# Nanobody mutations at a cysteine-flanked loop of a Halococcus MarR regulator

An arginine in a short loop between two cysteines was the most distinctive residue of the site on the target, a MarR family transcriptional regulator from Halococcus. All structures and outcomes described here were computed, and none was tested by experiment.

Target sequence, possibly a single domain: MSDVVELGVSLLANLDDDELDLATAIDRLETVTSDPHTTRTILDTAEKRGIIERADGRIRVRSGGFVRFERDVVTREGEFTCRRCGASITTGYFVQFDAGEHGPFGSSCIRKVIGRR

Starting nanobody (VHH): QVQLVESGGGLVQAGGTLKLSCAASGSISSFNIMAWYRQAPGKQRELVASITSGGTTHYADSVKGRFTISKDNAENTLYLRMNSLKPEDTAVYYCKAVRFLRLGDEVYWGQGTQVTVSS

Folding the sequences together gives this model.
């Protein structure tokens, strides 16, 4: 419980977005967990910690964090399934958070998960 | 262990429609992603479409607007409706299901169903 929750909170804390729809945030959290109860716990925990604010179906990101690709993203060669779209990939992109590693993703999907334009 | 069995393939003329089914031997509601792949002779297996547990869909550019992925959790079945079929869609179509785990994912594949589109 705590490891998955902390990973989800870390994702929210490092989004590049200033604000996003709750539905979009939930779609990104689906890369962490498919369990709606765990998703609720992640959102509640992030809000309690002041990482996000929720209002009117939107999330405002209060953390100043974001992912720096050269510092926070590692790549690995192997056989992977992208956690966002399900594509089979040979180069996996993994985001390194304090709470742990999140991935693998394809190169375009990792940008979408972290809110990078 | 979950088994995936595809059906609904066959021979169809260009412009035609087919609906593929992937029956799972257990609940599909816990899979993070289910997907359809295809492999033409001499080609690498490629993603055609995927659907997340929450219903978000993704499509290969070559099939956008022509193919629709869906699932029925009550029937434990994944579907692919294929409209406006082209000879280039000829391939073996595979069902894939993925459950994310912390120390590696569970990945299940079906054995495939042949789709042949004649001109």
């Amino acid at each position: 419980m705590s490891d998955v929750v902390e990973l989800g909170v870390s994702l929210l804390a490092n989004l590049d977005d200033d604000e996003l729809d709750l539905a979009t945030a939930i779609d990104r959290l689906e890369t962490v967990t498919s369990d709606p109860h765990t998703t609720r716990t992640i959102l509640d925990t992030a809000e309690k910690r002041g990482i996000i604010e929720r209002a009117d179906g939107r999330i405002r990101v209060r953390s100043g964090g974001f992912v720096r690709f050269e510092r926070d993203v590692v790549t690995r060669e192997g056989e992977f399934t992208c956690r966002r779209c399900g594509a089979s990939i040979t180069t996996g992109y993994f985001v390194q958070f304090d709470a742990g590693e999140h991935g693998p993703f394809g190169s375009s999907c990792i940008r979408k998960v972290i809110g990078r334009r | 262990q979950v088994q995936l069995v595809e059906s609904g393939g066959g021979l169809v003329q260009a412009g035609g429609t087919l609906k593929l089914s992937c029956a799972a031997s257990g609940s599909i509601s816990s899979f993070n992603i289910m997907a359809w792949y295809r492999q033409a002779p001499g080609k690498q297996r490629e993603l055609v479409a995927s659907i997340t547990s929450g219903g978000t869909t993704h499509y290969a550019d070559s099939v956008k607007g022509r193919f629709t992925i869906s699932k029925d959790n009550a029937e434990n079945t994944l579907y692919l409706r294929m409209n406006s079929l082209k000879p280039e869609d000829t391939a073996v179509y595979y069902c894939k299901a993925v459950r994310f785990l912390r120390l590696g994912d569970e990945v299940y594949w079906g054995q495939g169903t042949q789709v042949t589109v004649s001109s």

Residues were numbered sequentially along each chain, without an antibody numbering scheme. In the starting model, that arginine, target Arg83, met Ile33 of the binder's CDR1 and Phe100, Leu101 and Asp105 of its CDR3. The binder's framework covered target Gly86 to Ser88, while CDR2 reached both the loop and a helix bearing target Asp27 and Glu30. Each variant was made from the running best and compared with it.

## CDR2 and its neighbours at the helix and loop

T52S removed a methyl group from binder Thr52, which hydrogen-bonded to target Glu30. Predicted binding held steady, and the starting design remained the running best. Serine kept the hydrogen bond, suggesting that the methyl contributed little.

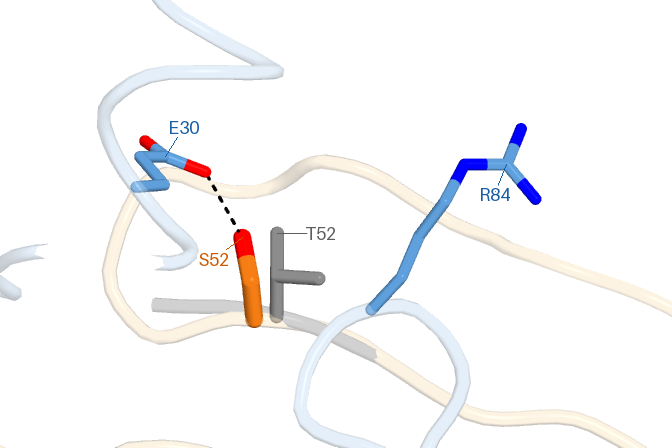
T52S beside target Glu30 and Arg84, with the old side chain in gray, the new one in orange and target residues in blue. Dashes in these pictures mark polar contacts in a single prediction; the text follows the consensus of the predictions, so the two can differ.

H58E placed an acid at binder His58, which rested against target Arg84 and Cys85. Binding was predicted to weaken, and the mutation was dropped. The nanobody could not be placed reliably, so a nearby arginine apparently did not make glutamate a substitute for the ring's packing.

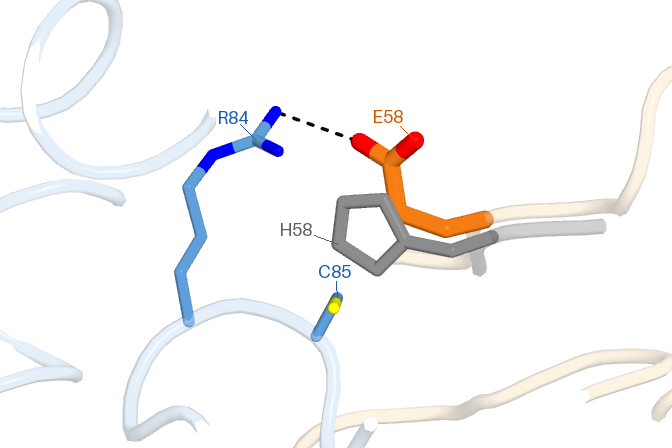
H58E with target Arg84 and Cys85.

S53K lengthened binder Ser53, which only grazed target Glu30 and Ser34. The mutation was an improvement for modelled binding and was carried forward. Lys53 lay against target Ser34. Binder Ile33 gained packing with target Cys85, and binder Phe100 with target Thr81, while binder Tyr37 lost its packing with target Ala87 and Ser88. Greater reach and a positive charge near an acidic surface may both have helped, although no salt bridge appeared.

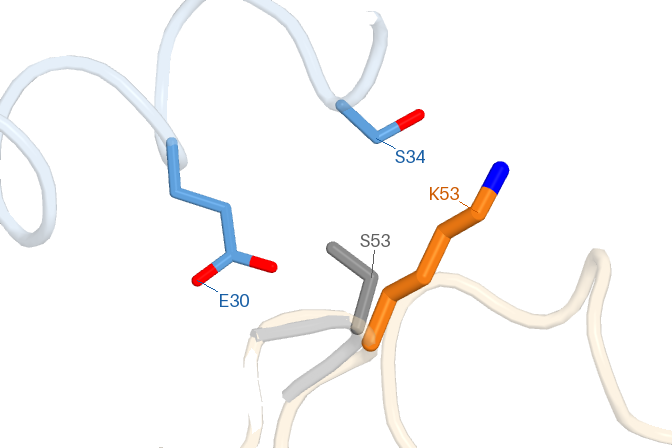
S53K with target Glu30 and Ser34.

G54I/H58Y altered binder Gly54, whose backbone hydrogen-bonded to target Glu30, and binder His58, which lay on target Arg84 and Cys85. With both made, predicted recognition deteriorated sharply, and the pair was discarded. No dependable binding geometry emerged. Isoleucine may have strained a turn suited to glycine, or tyrosine crowded the loop, but the effects were not separated.

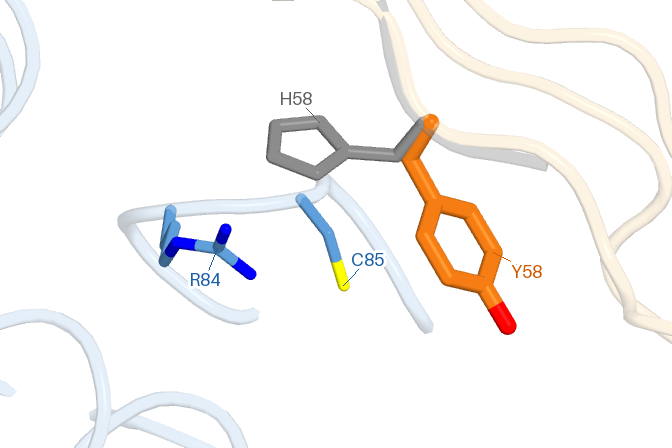
H58Y with target Arg84 and Cys85, the variant superimposed on the earlier design's pose.

S50Y/F100L changed binder Ser50, hydrogen-bonded to the backbone of target Cys85, and binder Phe100, in contact with target Thr81 and Arg83. Computed binding fell far below that of the running best, which was kept. The complex had no well-defined arrangement. Excess bulk at position 50 and loss of the flat ring at position 100 were both plausible causes.

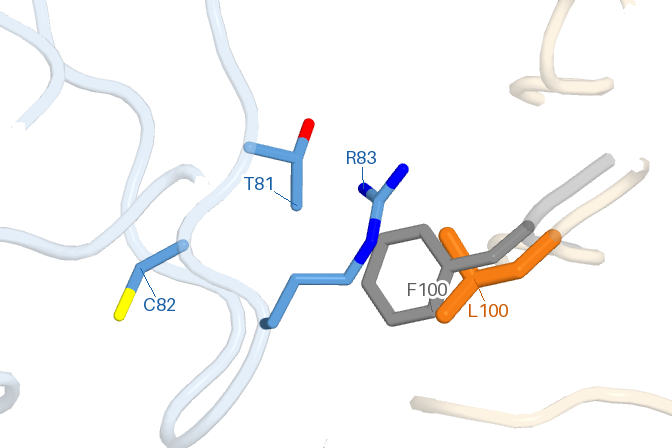
F100L with target Thr81, Cys82 and Arg83, overlaid on the earlier design's pose.

S50I/G54W enlarged binder Ser50 and Gly54, the hydrogen-bond partners of target Cys85 and Glu30, respectively. Binding was predicted to be greatly weakened, and neither mutation was retained. Placement was again uncertain. Both positions may have had little spare room, though neither mutation was examined alone.

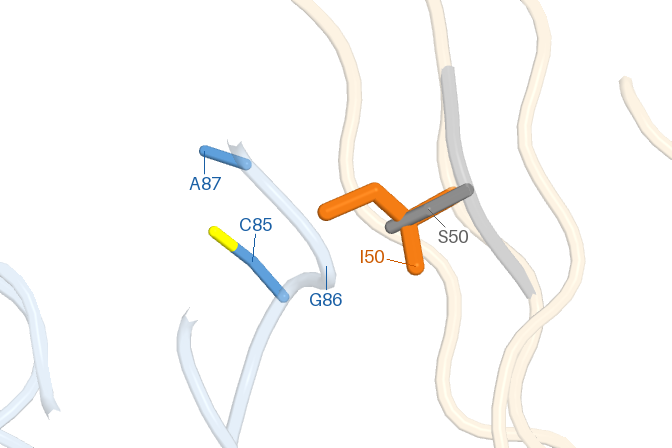
S50I with target Cys85, Gly86 and Ala87, overlaid on the earlier design's pose.

## CDR3 around target Arg83

L101Y/D105S replaced binder Leu101, by then without a persistent target contact, and binder Asp105, which formed a salt bridge with target Arg83. The pair was a gain for predicted binding and entered the running best. Tyr101 hydrogen-bonded through its backbone to target Arg83, Ser105 brushed target Thr81, and binder Asn32 acquired a hydrogen bond to target Ser34. The salt bridge was thus dispensable in this setting. The binder's loops may have settled more favourably, but neither mutation could be credited individually.

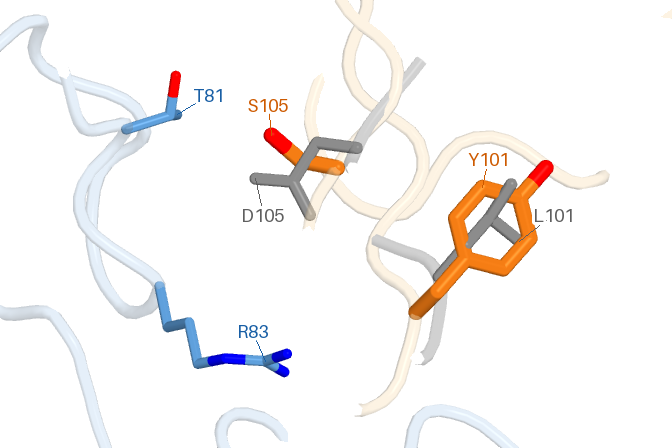
L101Y/D105S with target Thr81 and Arg83.

R99Y/L103R changed binder Arg99 and Leu103, neither of which consistently touched the target. Once these were made, modelled recognition deteriorated greatly, and the variant was set aside. The new residues also lacked stable contacts, but the nanobody shifted on the target. Direct contacts did not explain the result, which may have reflected a change in CDR3 shape.

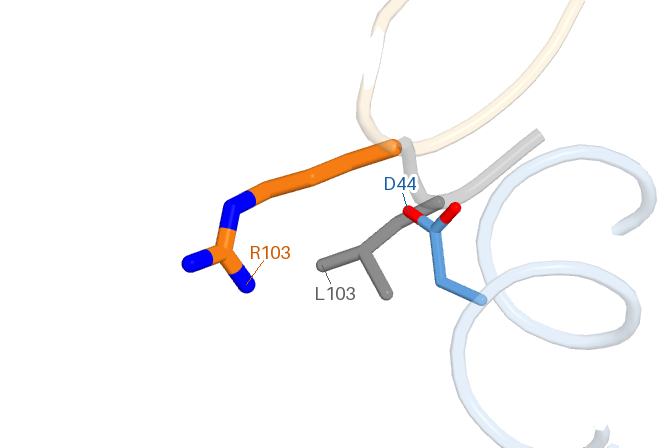
L103R with target Asp44, the earlier binder superimposed on the new pose.

## CDR1 and the surface around target Ser34

K53E reversed the charge of binder Lys53, which leaned on target Ser34. Predicted binding deteriorated severely versus the running best, so lysine stayed. No reliable complex was obtained. Repulsion from target Glu30 and Asp35 would fit the order seen here, with lysine ahead of serine and glutamate strongly disfavoured.

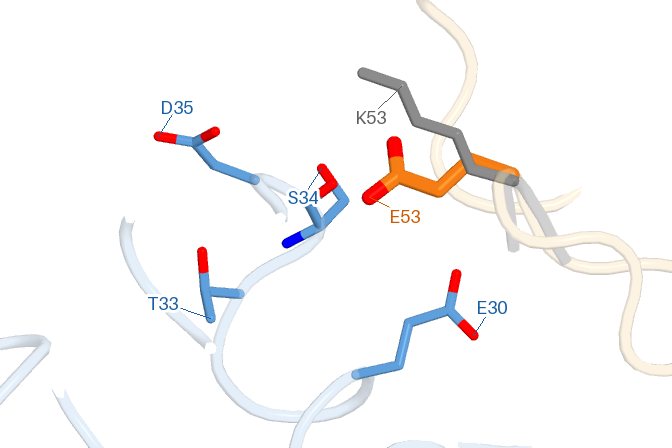
K53E with target Glu30, Thr33, Ser34 and Asp35, overlaid on the earlier design's pose.

I33V trimmed one carbon from binder Ile33, which sat against target Cys85 and Gly86. Binding was computed to be much weaker, and isoleucine was retained. The nanobody's position became uncertain. Such a large response to a conservative mutation suggested a closely fitted contact with the loop.

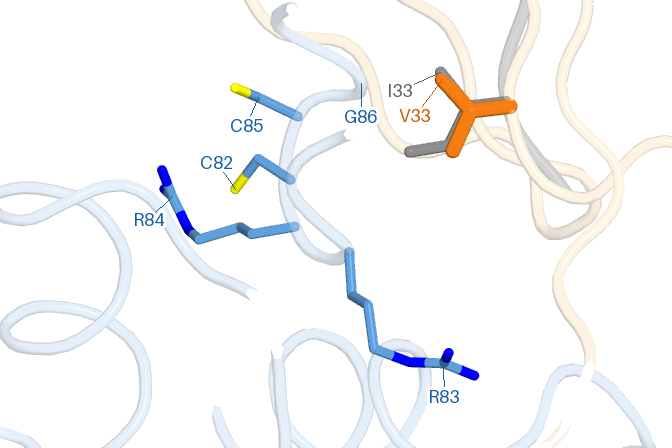
I33V with target Cys82 through Gly86.

N32L/V107L introduced leucines at binder Asn32, hydrogen-bonded to target Ser34, and binder Val107, in marginal contact with target Thr81. The pair was a major setback for predicted binding and was not kept. The model gave no trustworthy placement. Leucine's side chain could not have replaced the amide's hydrogen bond, but added bulk at position 107 may also have mattered.

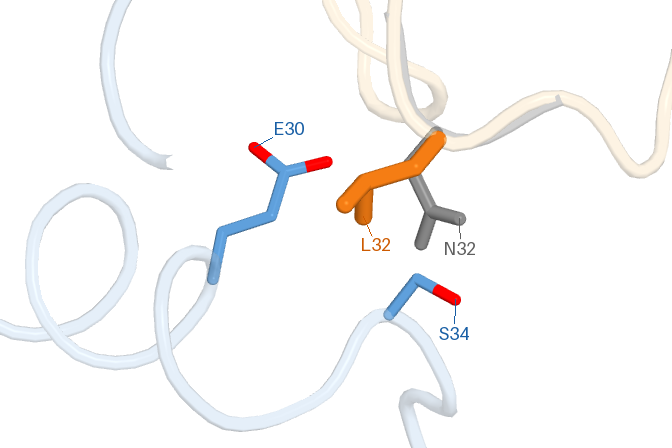
N32L with target Glu30 and Ser34, overlaid on the earlier design's pose.

## The CDR3 tip and the packing around the loop

R102Y exchanged binder Arg102, which lightly touched target Asp3 and Arg83, for an aromatic residue. With this mutation, recognition was predicted to improve, and the variant became the running best. Tyr102 packed against target Ser2 and hydrogen-bonded to the backbone of target Glu101. Binder Phe100 also reached target Cys82, and binder Leu103 met target Phe94 and Glu101. The ring and hydroxyl probably anchored the CDR3 tip, helping its neighbours lie against the target.

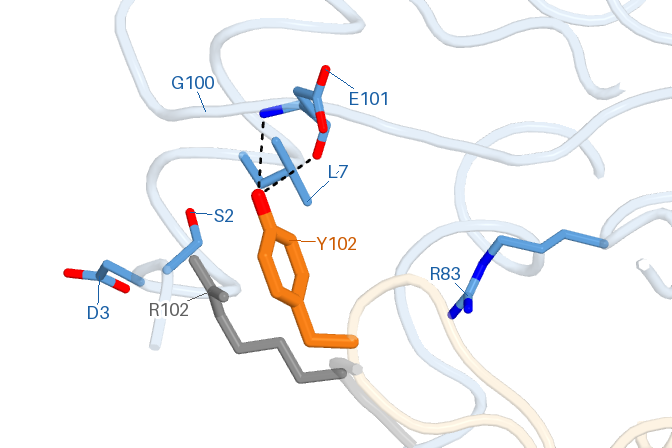
R102Y with target Ser2, Asp3, Leu7, Arg83, Gly100 and Glu101.

F100S removed the ring of binder Phe100, which now spanned target Thr81, Cys82 and Arg83. Modelled binding dropped steeply, and phenylalanine was kept. The variant found no secure orientation, presumably because serine was too small to cover this stretch.

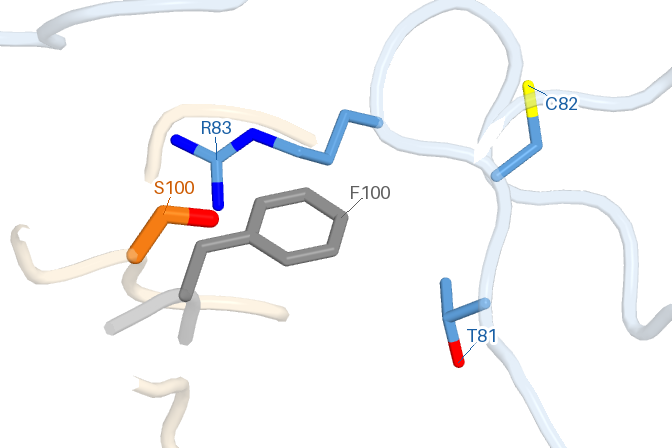
F100S with target Thr81, Cys82 and Arg83.

N32S/I33E shortened binder Asn32, the partner of target Ser34, and put a charge at binder Ile33, beside target Cys85 and Gly86. The prediction was for greatly weakened binding, and the running best stood. New contacts could not be assigned with confidence. Burial of a carboxylate was a likely cost, although serine may also have failed to reach target Ser34.

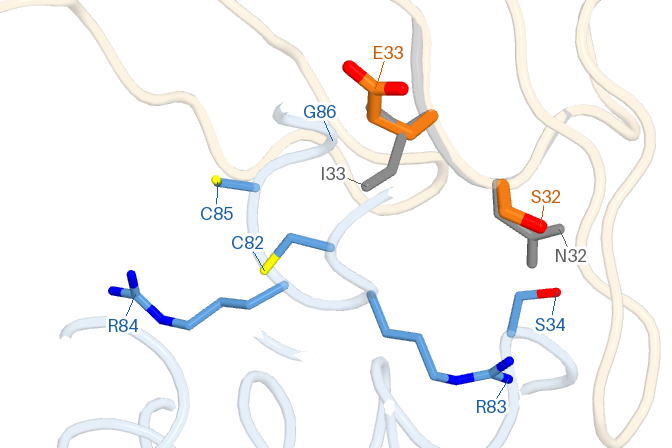
N32S/I33E with target Ser34 and Cys82 through Gly86, overlaid on the earlier design's pose.

H58N/Y102R replaced binder His58, against target Arg84 and Cys85, and reverted binder Tyr102, which engaged target Ser2 and Glu101. The combination was a large setback for computed binding and was rejected. Asn58 scarcely reached the loop, while Arg102 formed a salt bridge with target Asp3. Hydrogen bonds from binder Tyr37 to target Ser88 and from binder Lys96 to target Thr81 were lost, as was packing of binder Leu103 against target Phe94. The reversion undid an earlier gain and probably explained part of the decline, with looser packing at position 58 possibly adding to it.

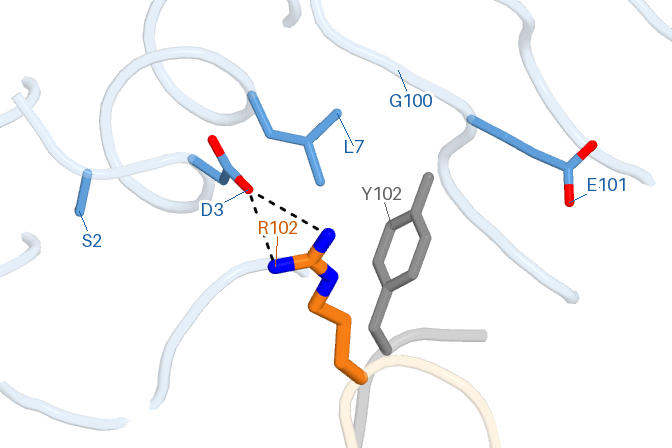
Y102R with target Ser2, Asp3, Leu7, Gly100 and Glu101.

I33D put a short acid in place of binder Ile33, which covered target Cys85 and Gly86. When it was made, predicted recognition deteriorated drastically, and isoleucine remained. No convincing docking resulted. Aspartate probably sacrificed nonpolar packing while bringing a charge that was costly to strip of water.

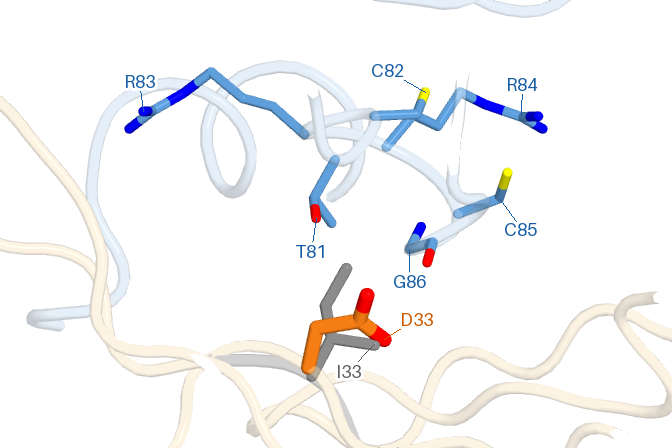
I33D with target Thr81 through Gly86, overlaid on the earlier design's pose.

I33Q substituted a neutral amide at the same contact between binder Ile33 and target Cys85 and Gly86. Predicted binding deteriorated, though less than with the other replacements here, and the running best was unchanged. Gln33 hydrogen-bonded to the backbone of target Cys82 and Arg83, while binder Phe100 lost its contact with target Cys82. The new bonds apparently compensated only partly for isoleucine's fit.

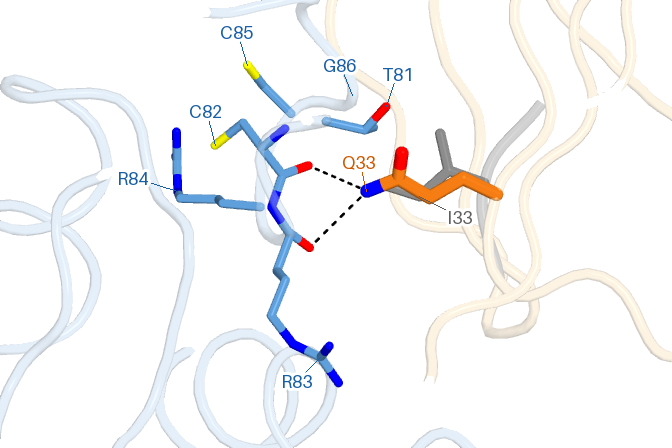
I33Q with target Thr81 through Gly86.

## The whole interface

The overall best design carried S53K/L101Y/R102Y/D105S. It was predicted to bind far better than the starting nanobody, and its interface was modelled with confidence.

Final sequence: QVQLVESGGGLVQAGGTLKLSCAASGSISSFNIMAWYRQAPGKQRELVASITKGGTTHYADSVKGRFTISKDNAENTLYLRMNSLKPEDTAVYYCKAVRFYYLGSEVYWGQGTQVTVSS

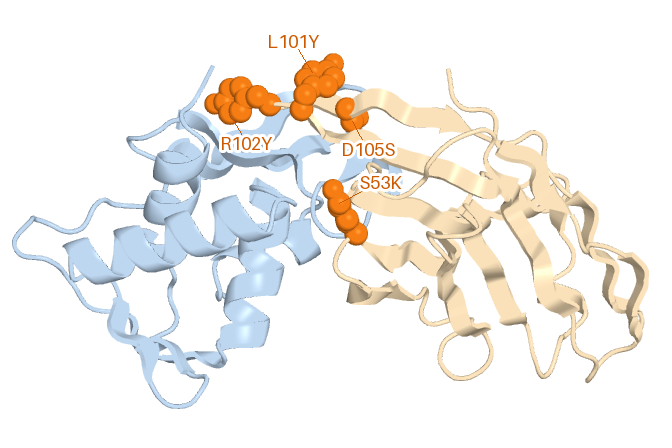
The final complex, with the target in pale blue, the binder in pale orange and side chains that differ from the start as orange spheres.

The predictions favoured close packing along target Thr81 to Gly86, supplied by isoleucine at binder position 33, phenylalanine at 100 and histidine at 58. At the edges, they favoured lysine at binder position 53 near target Ser34, and tyrosine at 102 between target Ser2 and Glu101. Binder Tyr101 and Ser105 were preferred as a pair, and either threonine or serine provided the hydroxyl at 52. Binder Tyr37, Leu47, Thr56, Lys96 and Val98 also contacted the target but were never varied.

Evidence from paired mutations, which was less direct, supported keeping the binder's small Ser50 and Gly54, its hydrogen-bonding Asn32, and its CDR3 residues Arg99, Leu103 and Val107. The predictions argued against acids at binder positions 33, 53 and 58, against smaller side chains at 33 and 100, and against giving up fitted packing for an added hydrogen bond or salt bridge.